The target is a nitrogen regulatory protein from Alphaproteobacteria, or possibly one domain of it: MEIDSFLDQGSILLDLKSSSKRQALMEISKRMADTNDLSEREIFDVLLEREKLGSTGIGQGIAIPHGKLKGLDKITGCFIRLNKAIDFESIDKKPVDLMFLLLAPEDSGVQHLKALALMSRIMGNKSFCNKLRSSESAESIFLLLTKKQGSKAA

The starting design is a 70-residue minibinder: GEAERYAAWMNLYFPAEIDPLDISPDEEEFKEQIKIYREAGRDTFGLSDELIERGVEYMKKAREKYLASQ

In silico complex, binder last:
Amino acid sequence: MEIDSFLDQGSILLDLKSSSKRQALMEISKRMADTNDLSEREIFDVLLEREKLGSTGIGQGIAIPHGKLKGLDKITGCFIRLNKAIDFESIDKKPVDLMFLLLAPEDSGVQHLKALALMSRIMGNKSFCNKLRSSESAESIFLLLTKKQGSKAA
Amino acid sequence: GEAERYAAWMNLYFPAEIDPLDISPDEEEFKEQIKIYREAGRDTFGLSDELIERGVEYMKKAREKYLASQ
Repeated sequence: MEIDSFLDQGSILLDLKSSSKRQALMEISKRMADTNDLSEREIFDVLLEREKLGSTGIGQGIAIPHGKLKGLDKITGCFIRLNKAIDFESIDKKPVDLMFLLLAPEDSGVQHLKALALMSRIMGNKSFCNKLRSSESAESIFLLLTKKQGSKAA
Repeated sequence: GEAERYAAWMNLYFPAEIDPLDISPDEEEFKEQIKIYREAGRDTFGLSDELIERGVEYMKKAREKYLASQ
């Protein structure tokens, strides 16, 4: 599974302004709803209900909000960089500034989990994440995400 | 440390005993889910085999309890 199968340049949000987890999820839900002709309320509800089960903050400033959405026909991703890190209730207690959001069809089976595993693996590289944080454009971030080996050896 | 990585792995893939979106009553699909969890635990979260299997056993027991309550 490759990232460009569920992410495109139009689904990259840079320097999003938010002061809380709830506000961030609301703003991202609105953008995804508009871009994909989906229900903002349904997106927000599935994301928030998933977060209530346990934070999707995986540490080191990274979260991977996700959920299954009715009426969706393919796995749909969104990359977000916040202009300022927010409290996301991550297990390592660090605030989050980078998010990969994933929406999956209700009938996606294990493909949803494979996408989640791919995203978490990519974001496990601190040097790569720092490149994402310093990138100036959505185009640069998209190229980094879709061009394996996005960073020099340290 | 490893305890934080274990908690992050569990929170990402199995945040609660009851997660209707991810719990499959089909045994073959659940086996594939477990394979994905194991691989992520090893490759992304750097967990020992012992911790991975502890988490997998917890997931299996929680799934059995959930399915029995349906």

The binder's first helix lies against target I58, I91, L116 and A117. The loop that follows passes target R50, L53 and K68, and the second helix rests on target V110, L113, K114, S120 and R121.

All structures and outcomes here come from computation, and no affinity has been measured. Each trial makes one or more substitutions in the incumbent, the best binder so far, and is judged against it.

## Trial 1: position 33

With Q to E at position 33, the binder is predicted to perform like the incumbent. In the second helix, Q33 packs against target L113, and glutamate keeps that contact while reaching V110. The two side chains are nearly the same shape, which may matter more here than charge. Q33 stays.

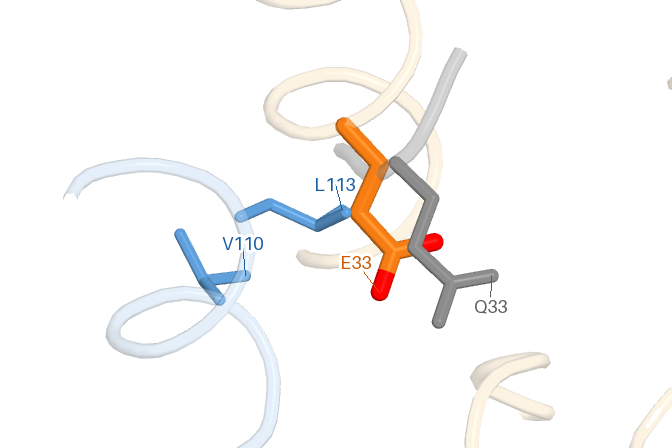
Q to E at position 33 beside target V110 and L113, with the old side chain gray, the new one orange and target residues blue. These views use one predicted model apiece and draw its polar contacts as dashes; the text counts only contacts that most of the models share.

## Trial 2: position 13

Y to F at position 13 appears beneficial to predicted binding. Y13, in the first helix, lies against target L116 and A117 and hydrogen bonds to the A117 backbone. Phenylalanine gives up the bond but keeps the packing. A hydroxyl must shed water to enter an interface, and in this nonpolar patch its bond may not repay that cost. The variant becomes the incumbent.

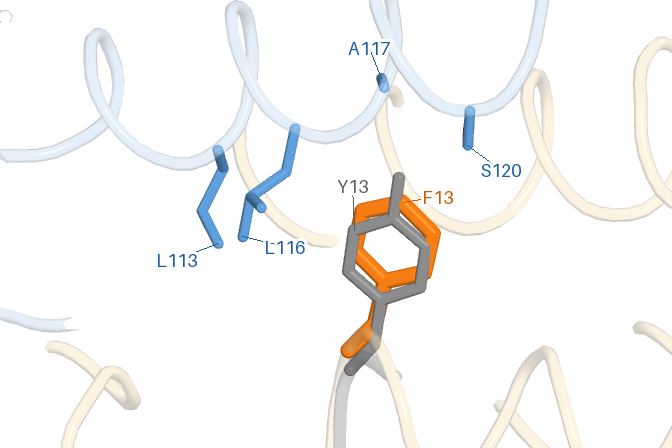
Y to F at position 13, with target L113, L116, A117 and S120.

## Trial 3: position 22

Between the incumbent and the variant with D to T at position 22, neither is predicted to bind better. Loop residue D22 forms a salt bridge with target K68, whereas threonine makes no lasting contact. The bridge seems to contribute little, as is common for ion pairs that compete with water. D22 stays.

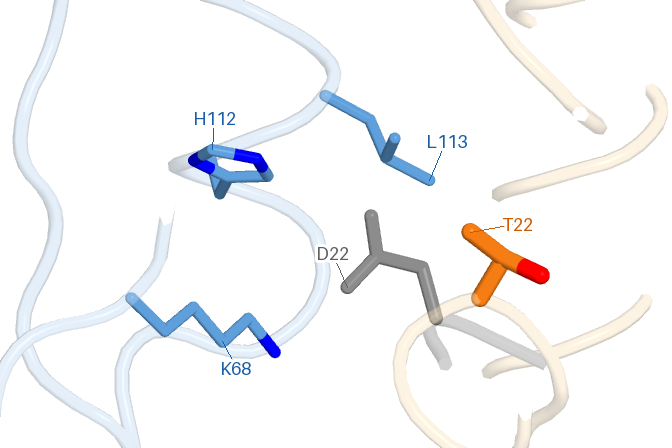
D to T at position 22, near target K68, H112 and L113.

## Trial 4: position 29

The variant with E to Y at position 29 is predicted to perform far worse than the incumbent. E29, in the second helix, rests against target V110 and hydrogen bonds to its backbone. The variant cannot be placed on the target with confidence, so its contacts are unknown. A bulky ring may not fit where the slimmer glutamate does. E29 stays.

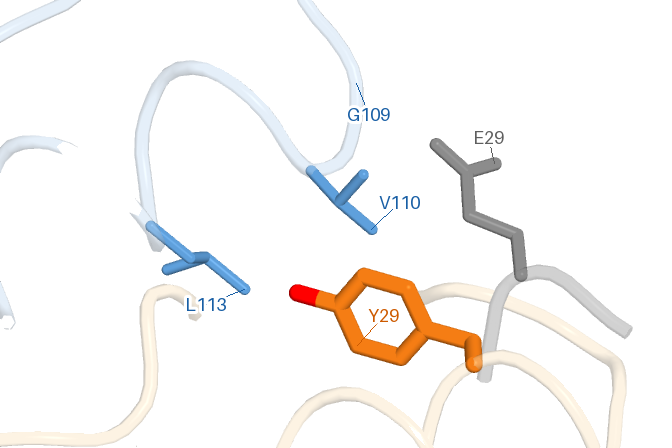
E to Y at position 29, with the variant laid onto the earlier pose near target G109, V110 and L113.

## Trial 5: position 12

The variant with L to W at position 12 shows much poorer predicted binding. L12, in the first helix, packs against target I58, and tryptophan extends to T56, I64, H66, L116 and S120 as well. Yet binder E4 loses target D92, A7 loses I91, and A8 moves from I58 to I91. The large indole probably displaces the helix, so touching more of the target need not mean fitting it better. L12 stays.

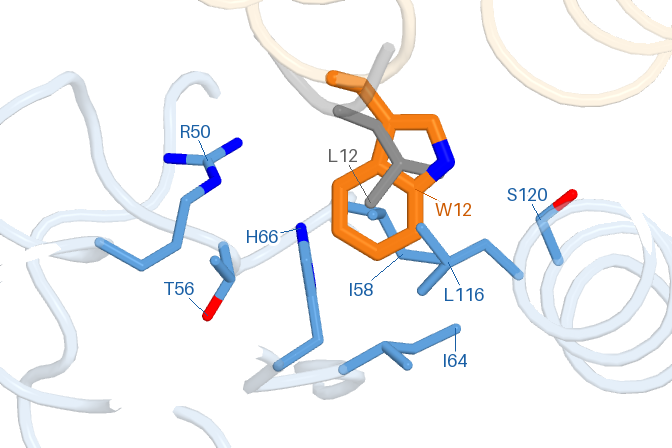
L to W at position 12, among target residues including I58, I64, H66 and L116.

## Trial 6: position 16

With A to D at position 16, the binder is expected to match the incumbent. The backbone of loop residue A16 hydrogen bonds to that of target L53, while aspartate only grazes L53. The design apparently does not depend on this bond. A16 stays.

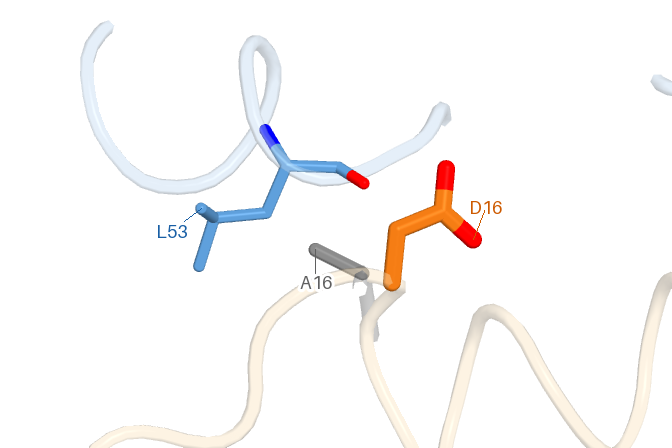
A to D at position 16, beside target L53.

## Trial 7: positions 22, 32 and 36

Together, D to S at position 22, E to Y at position 32 and I to V at position 36 appear detrimental to predicted binding. Serine loses the loop's salt bridge to target K68. In the second helix, tyrosine packs against target V110 and K114 but lacks the K114 salt bridge of E32, and the shorter valine keeps L113 but loses K114. Since the K68 bridge is dispensable in trial 3, the weaker hold on K114 is the likelier cause. None is kept.

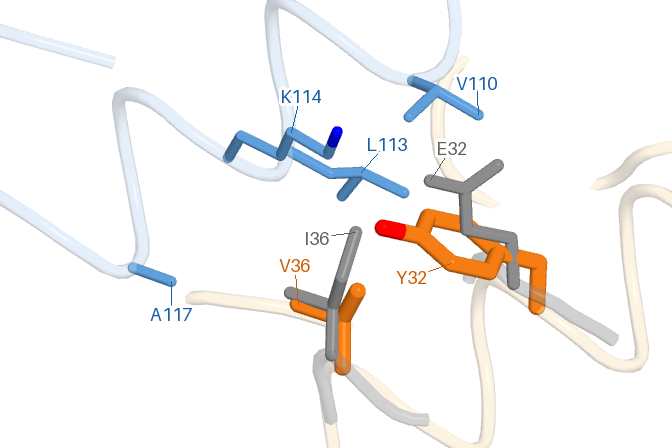
I to V at position 36 and E to Y at position 32, with target V110, L113, K114 and A117.

## Trial 8: positions 13, 22 and 44

Between the incumbent and the variant with F to L at position 13, D to Y at position 22 and T to N at position 44, the prediction favors neither. Leucine keeps target L116 and exchanges A117 for L113. Tyrosine trades the K68 salt bridge for a hydrogen bond to target H66, while binder D19 takes up K68. Asparagine, in the second helix, retains the packing of T44 on target S120 and R121 and adds hydrogen bonds to S120 and the A117 backbone. Gains and losses may cancel, and the incumbent stands.

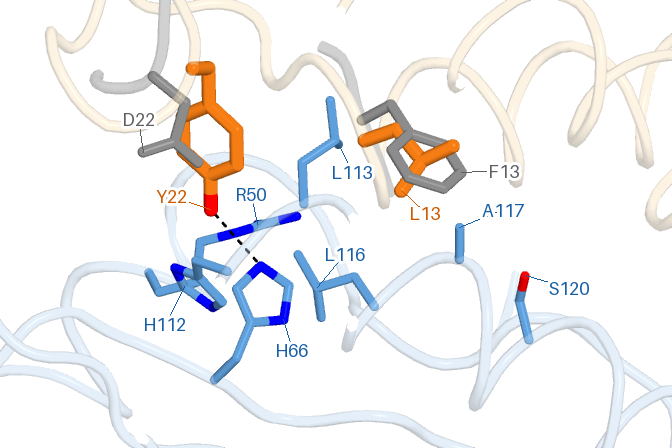
F to L at position 13 and D to Y at position 22, with target residues including H66, L113, L116 and A117.

## Trial 9: positions 16, 24 and 37

The variant with A to K at position 16, S to Q at position 24 and Y to L at position 37 is predicted to perform better than the incumbent. Lysine keeps the backbone bond to target L53 and adds packing there, plausibly through its methylene groups. Glutamine reaches from the loop to target V110, where serine has no stable contact. Leucine, in the second helix, packs against target L113 as tyrosine does.

Elsewhere, binder F13 gains target L113 and binder L21 gains target E106, although E29 loses its bond to the V110 backbone. Broader packing may explain the improvement, but no single substitution can be credited. All three are carried forward.

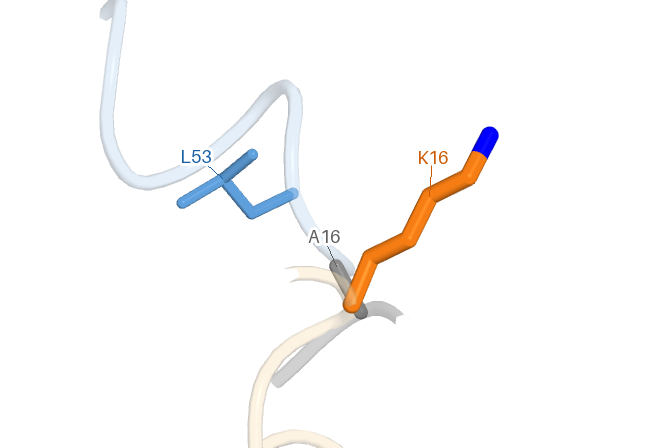
A to K at position 16, beside target L53.

## Trial 10: position 54

The variant with R to K at position 54 shows unchanged predicted binding. Neither side chain engages the target from this position in the third helix, and the charge is conserved. Binder F45 loses contact with target I58 at no evident cost. The binder keeps R54.

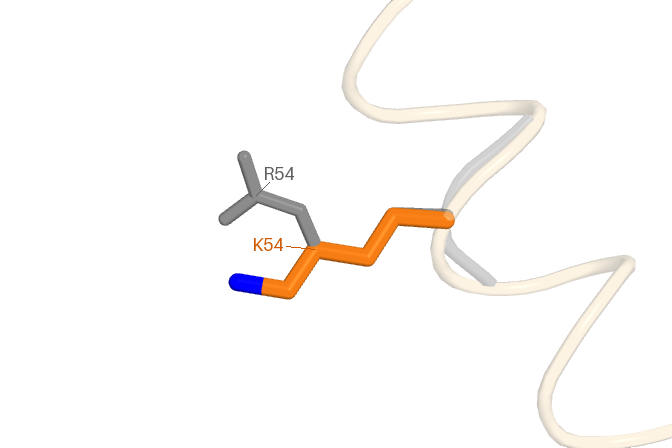
R to K at position 54, with no target residue close enough to draw.

## Trial 11: positions 15, 16 and 21

With P to W at position 15, K to I at position 16 and L to Y at position 21, the binder is predicted to underperform the incumbent. Tryptophan keeps target R50 but exchanges L53 for H66, and isoleucine loses both the packing and the backbone bond to L53. Tyrosine keeps target K68 and adds a hydrogen bond involving backbone, but loses E106. Binder F13 and L37 also leave target L113, suggesting that the altered loop unsettles both flanking helices. None is kept.

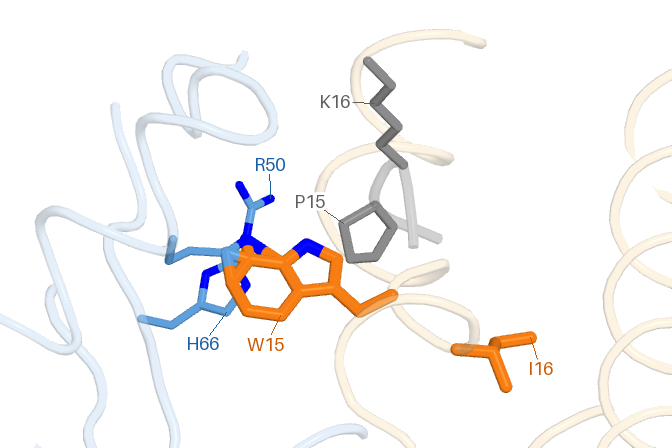
P to W at position 15 and K to I at position 16 near target R50 and H66, with the old binder laid onto the new pose.

## Trial 12: positions 11, 12 and 44

Together, N to L at position 11, L to N at position 12 and T to K at position 44 appear strongly detrimental to predicted binding. In the incumbent, N11 makes a backbone hydrogen bond with target R50, L12 packs against I58, and T44 lies on S120 and R121. The variant has no reliable modelled position. A polar amide against I58 or a positive charge beside R121 could be responsible, though the effects cannot be separated. The incumbent stands.

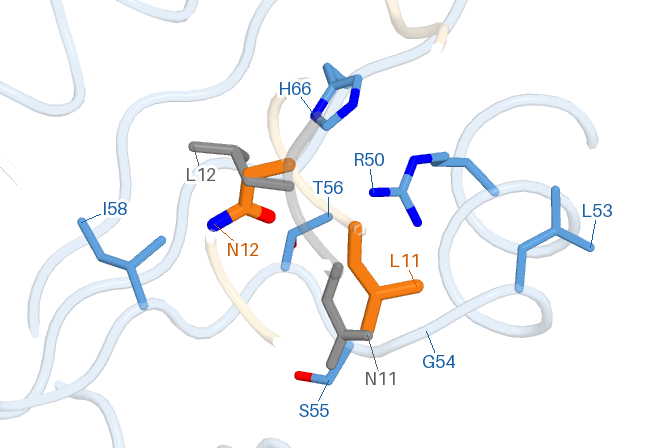
N to L at position 11 and L to N at position 12, with the variant laid onto the earlier pose near target R50, G54 and I58.

## Trial 13: position 30

Between the incumbent and the variant with F to H at position 30, neither is expected to bind better. Neither ring makes a lasting target contact from this spot in the second helix, which probably explains the tolerance. F30 stays.

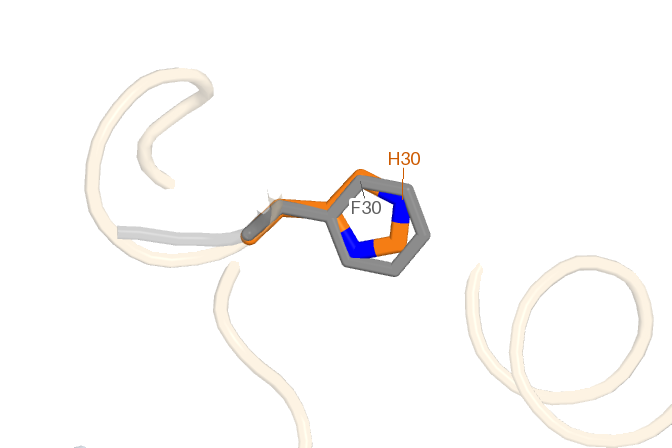
F to H at position 30, with no target residue close enough to draw.

## Trial 14: position 10

The variant with M to R at position 10 is predicted to perform on par with the incumbent. Neither first-helix side chain engages the target. Contact with target L53 passes from binder K16 to E17, so the loop seems able to meet L53 in more than one way. M10 stays.

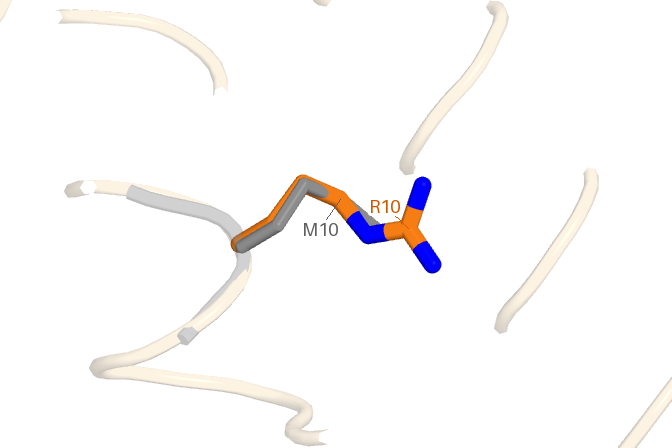
M to R at position 10, with no target residue close enough to draw.

## Trial 15: position 11

The variant with N to D at position 11 shows unchanged predicted binding. Both residues make the backbone hydrogen bond with target R50, and their similar shapes presumably preserve the local geometry. The added negative charge brings no evident benefit. N11 stays.

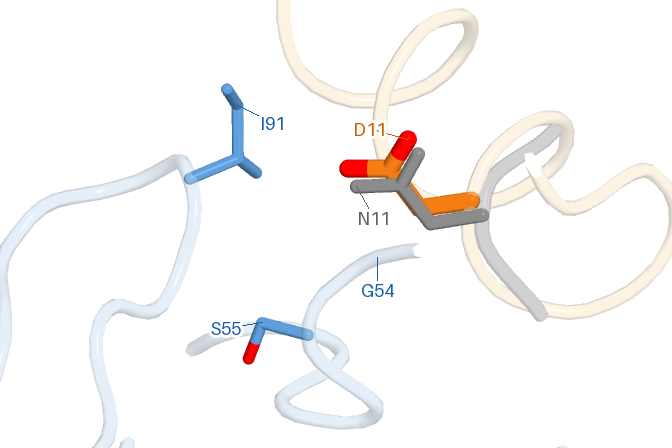
N to D at position 11, near target G54, S55 and I91.

## Trial 16: positions 16, 21 and 32

With K to F at position 16, L to K at position 21 and E to M at position 32, the binder is predicted to fall behind the incumbent. Phenylalanine loses the backbone bond to target L53 and hardly touches it. Lysine gains a salt bridge to target E106 and replaces packing on K68 with a backbone hydrogen bond. Methionine contacts target V110 instead of K114, and binder L37 leaves target L113. The new ion pair seems not to offset the lost packing. None is kept.

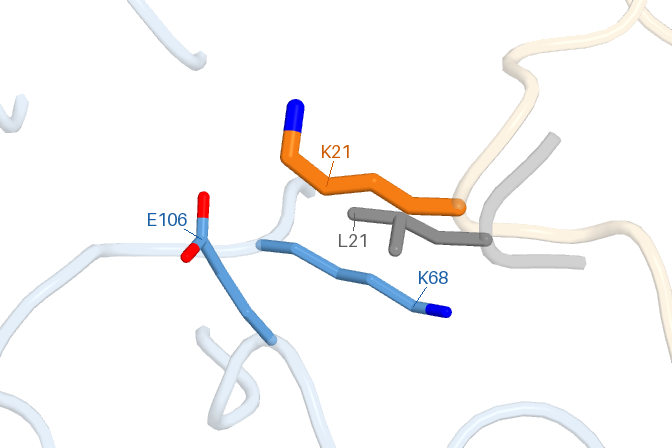
L to K at position 21, with target K68 and E106.

## Trial 17: position 8

A to V at position 8 appears inconsequential for predicted binding. In the first helix, valine keeps alanine's contact with target I58 and adds I91. Meanwhile, binder T44 loses target S120 and F45 loses I58, which may cancel the gain. A8 stays.

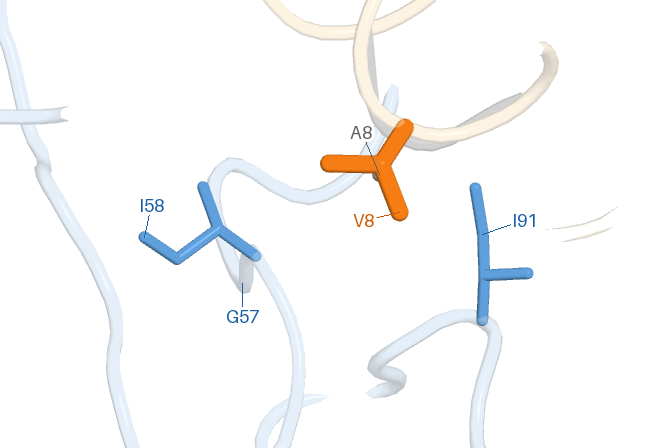
A to V at position 8, with target G57, I58 and I91.

## Trial 18: position 14

Between the incumbent and the variant with F to L at position 14, the better predicted binder is the variant. Neither side chain makes a stable target contact at this loop position, so direct contacts do not explain the gain. Binder D19 acquires a salt bridge to target K68, and E17 replaces K16 in packing against target L53, hinting that the loop settles differently. The variant becomes the incumbent.

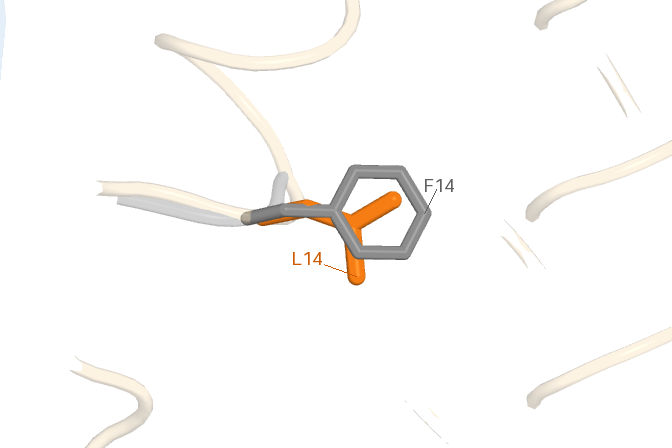
F to L at position 14, with no target residue close enough to draw.

## Trial 19: positions 11, 13 and 37

The variant with N to D at position 11, F to V at position 13 and L to I at position 37 is predicted to perform far worse than the incumbent. The incumbent's N11 meets target R50 and G54, its F13 covers L113, L116 and A117, and its L37 also rests on L113. No dependable arrangement of the complex emerges for the variant. Aspartate alone is tolerated in trial 15, so suspicion falls on the other two substitutions. Valine may be too short to cover the patch, and both new side chains branch close to the backbone, which could hinder packing. None is kept.

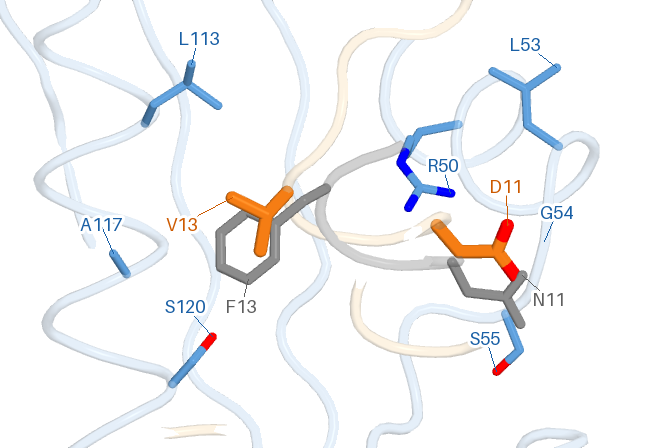
N to D at position 11 and F to V at position 13, with the variant laid onto the earlier pose near target R50, G54, L113 and A117.

## What the target wants

The best design is the variant from trial 18, whose interface is confidently modelled and whose predicted binding is far better than that of the start. It carries Y to F at position 13, F to L at position 14, A to K at position 16, S to Q at position 24 and Y to L at position 37.

Its sequence is: GEAERYAAWMNLFLPKEIDPLDIQPDEEEFKEQIKILREAGRDTFGLSDELIERGVEYMKKAREKYLASQ

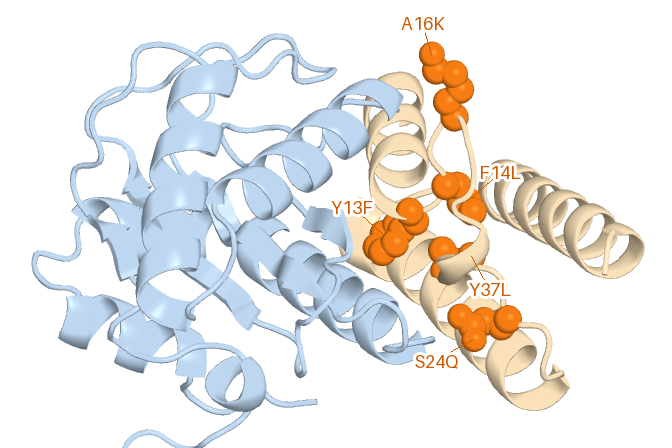
The final complex, with the target pale blue, the binder pale orange and side chains that differ from the start as orange spheres.

The predictions favor well-fitted nonpolar packing on two target patches, one around I58 and the other formed by L113, L116 and A117. The first suits leucine at binder position 12, with alanine or valine at 8. The second suits phenylalanine at 13, supported by isoleucine at 36 and leucine at 37. Glutamates at 29 and 32 meet target V110 and K114, and threonine at 44 covers S120 and R121.

In the binder's loop, the predictions favor leucine at 14, probably for an indirect reason, and keeping P15 and L21 against the target. K16 and Q24 are supported only as a set with L37. Extra hydrogen bonds and salt bridges bring no consistent predicted gain, and the bridge from binder D22 to target K68 appears optional.

The clearest substitutions to avoid are tryptophan at 12 and tyrosine at 29. On the less certain evidence of combined substitutions, the predictions also disfavor a polar residue at 12, a short one at 13, a positive charge at 44, and changes that loosen the binder's hold on target L113 and K114.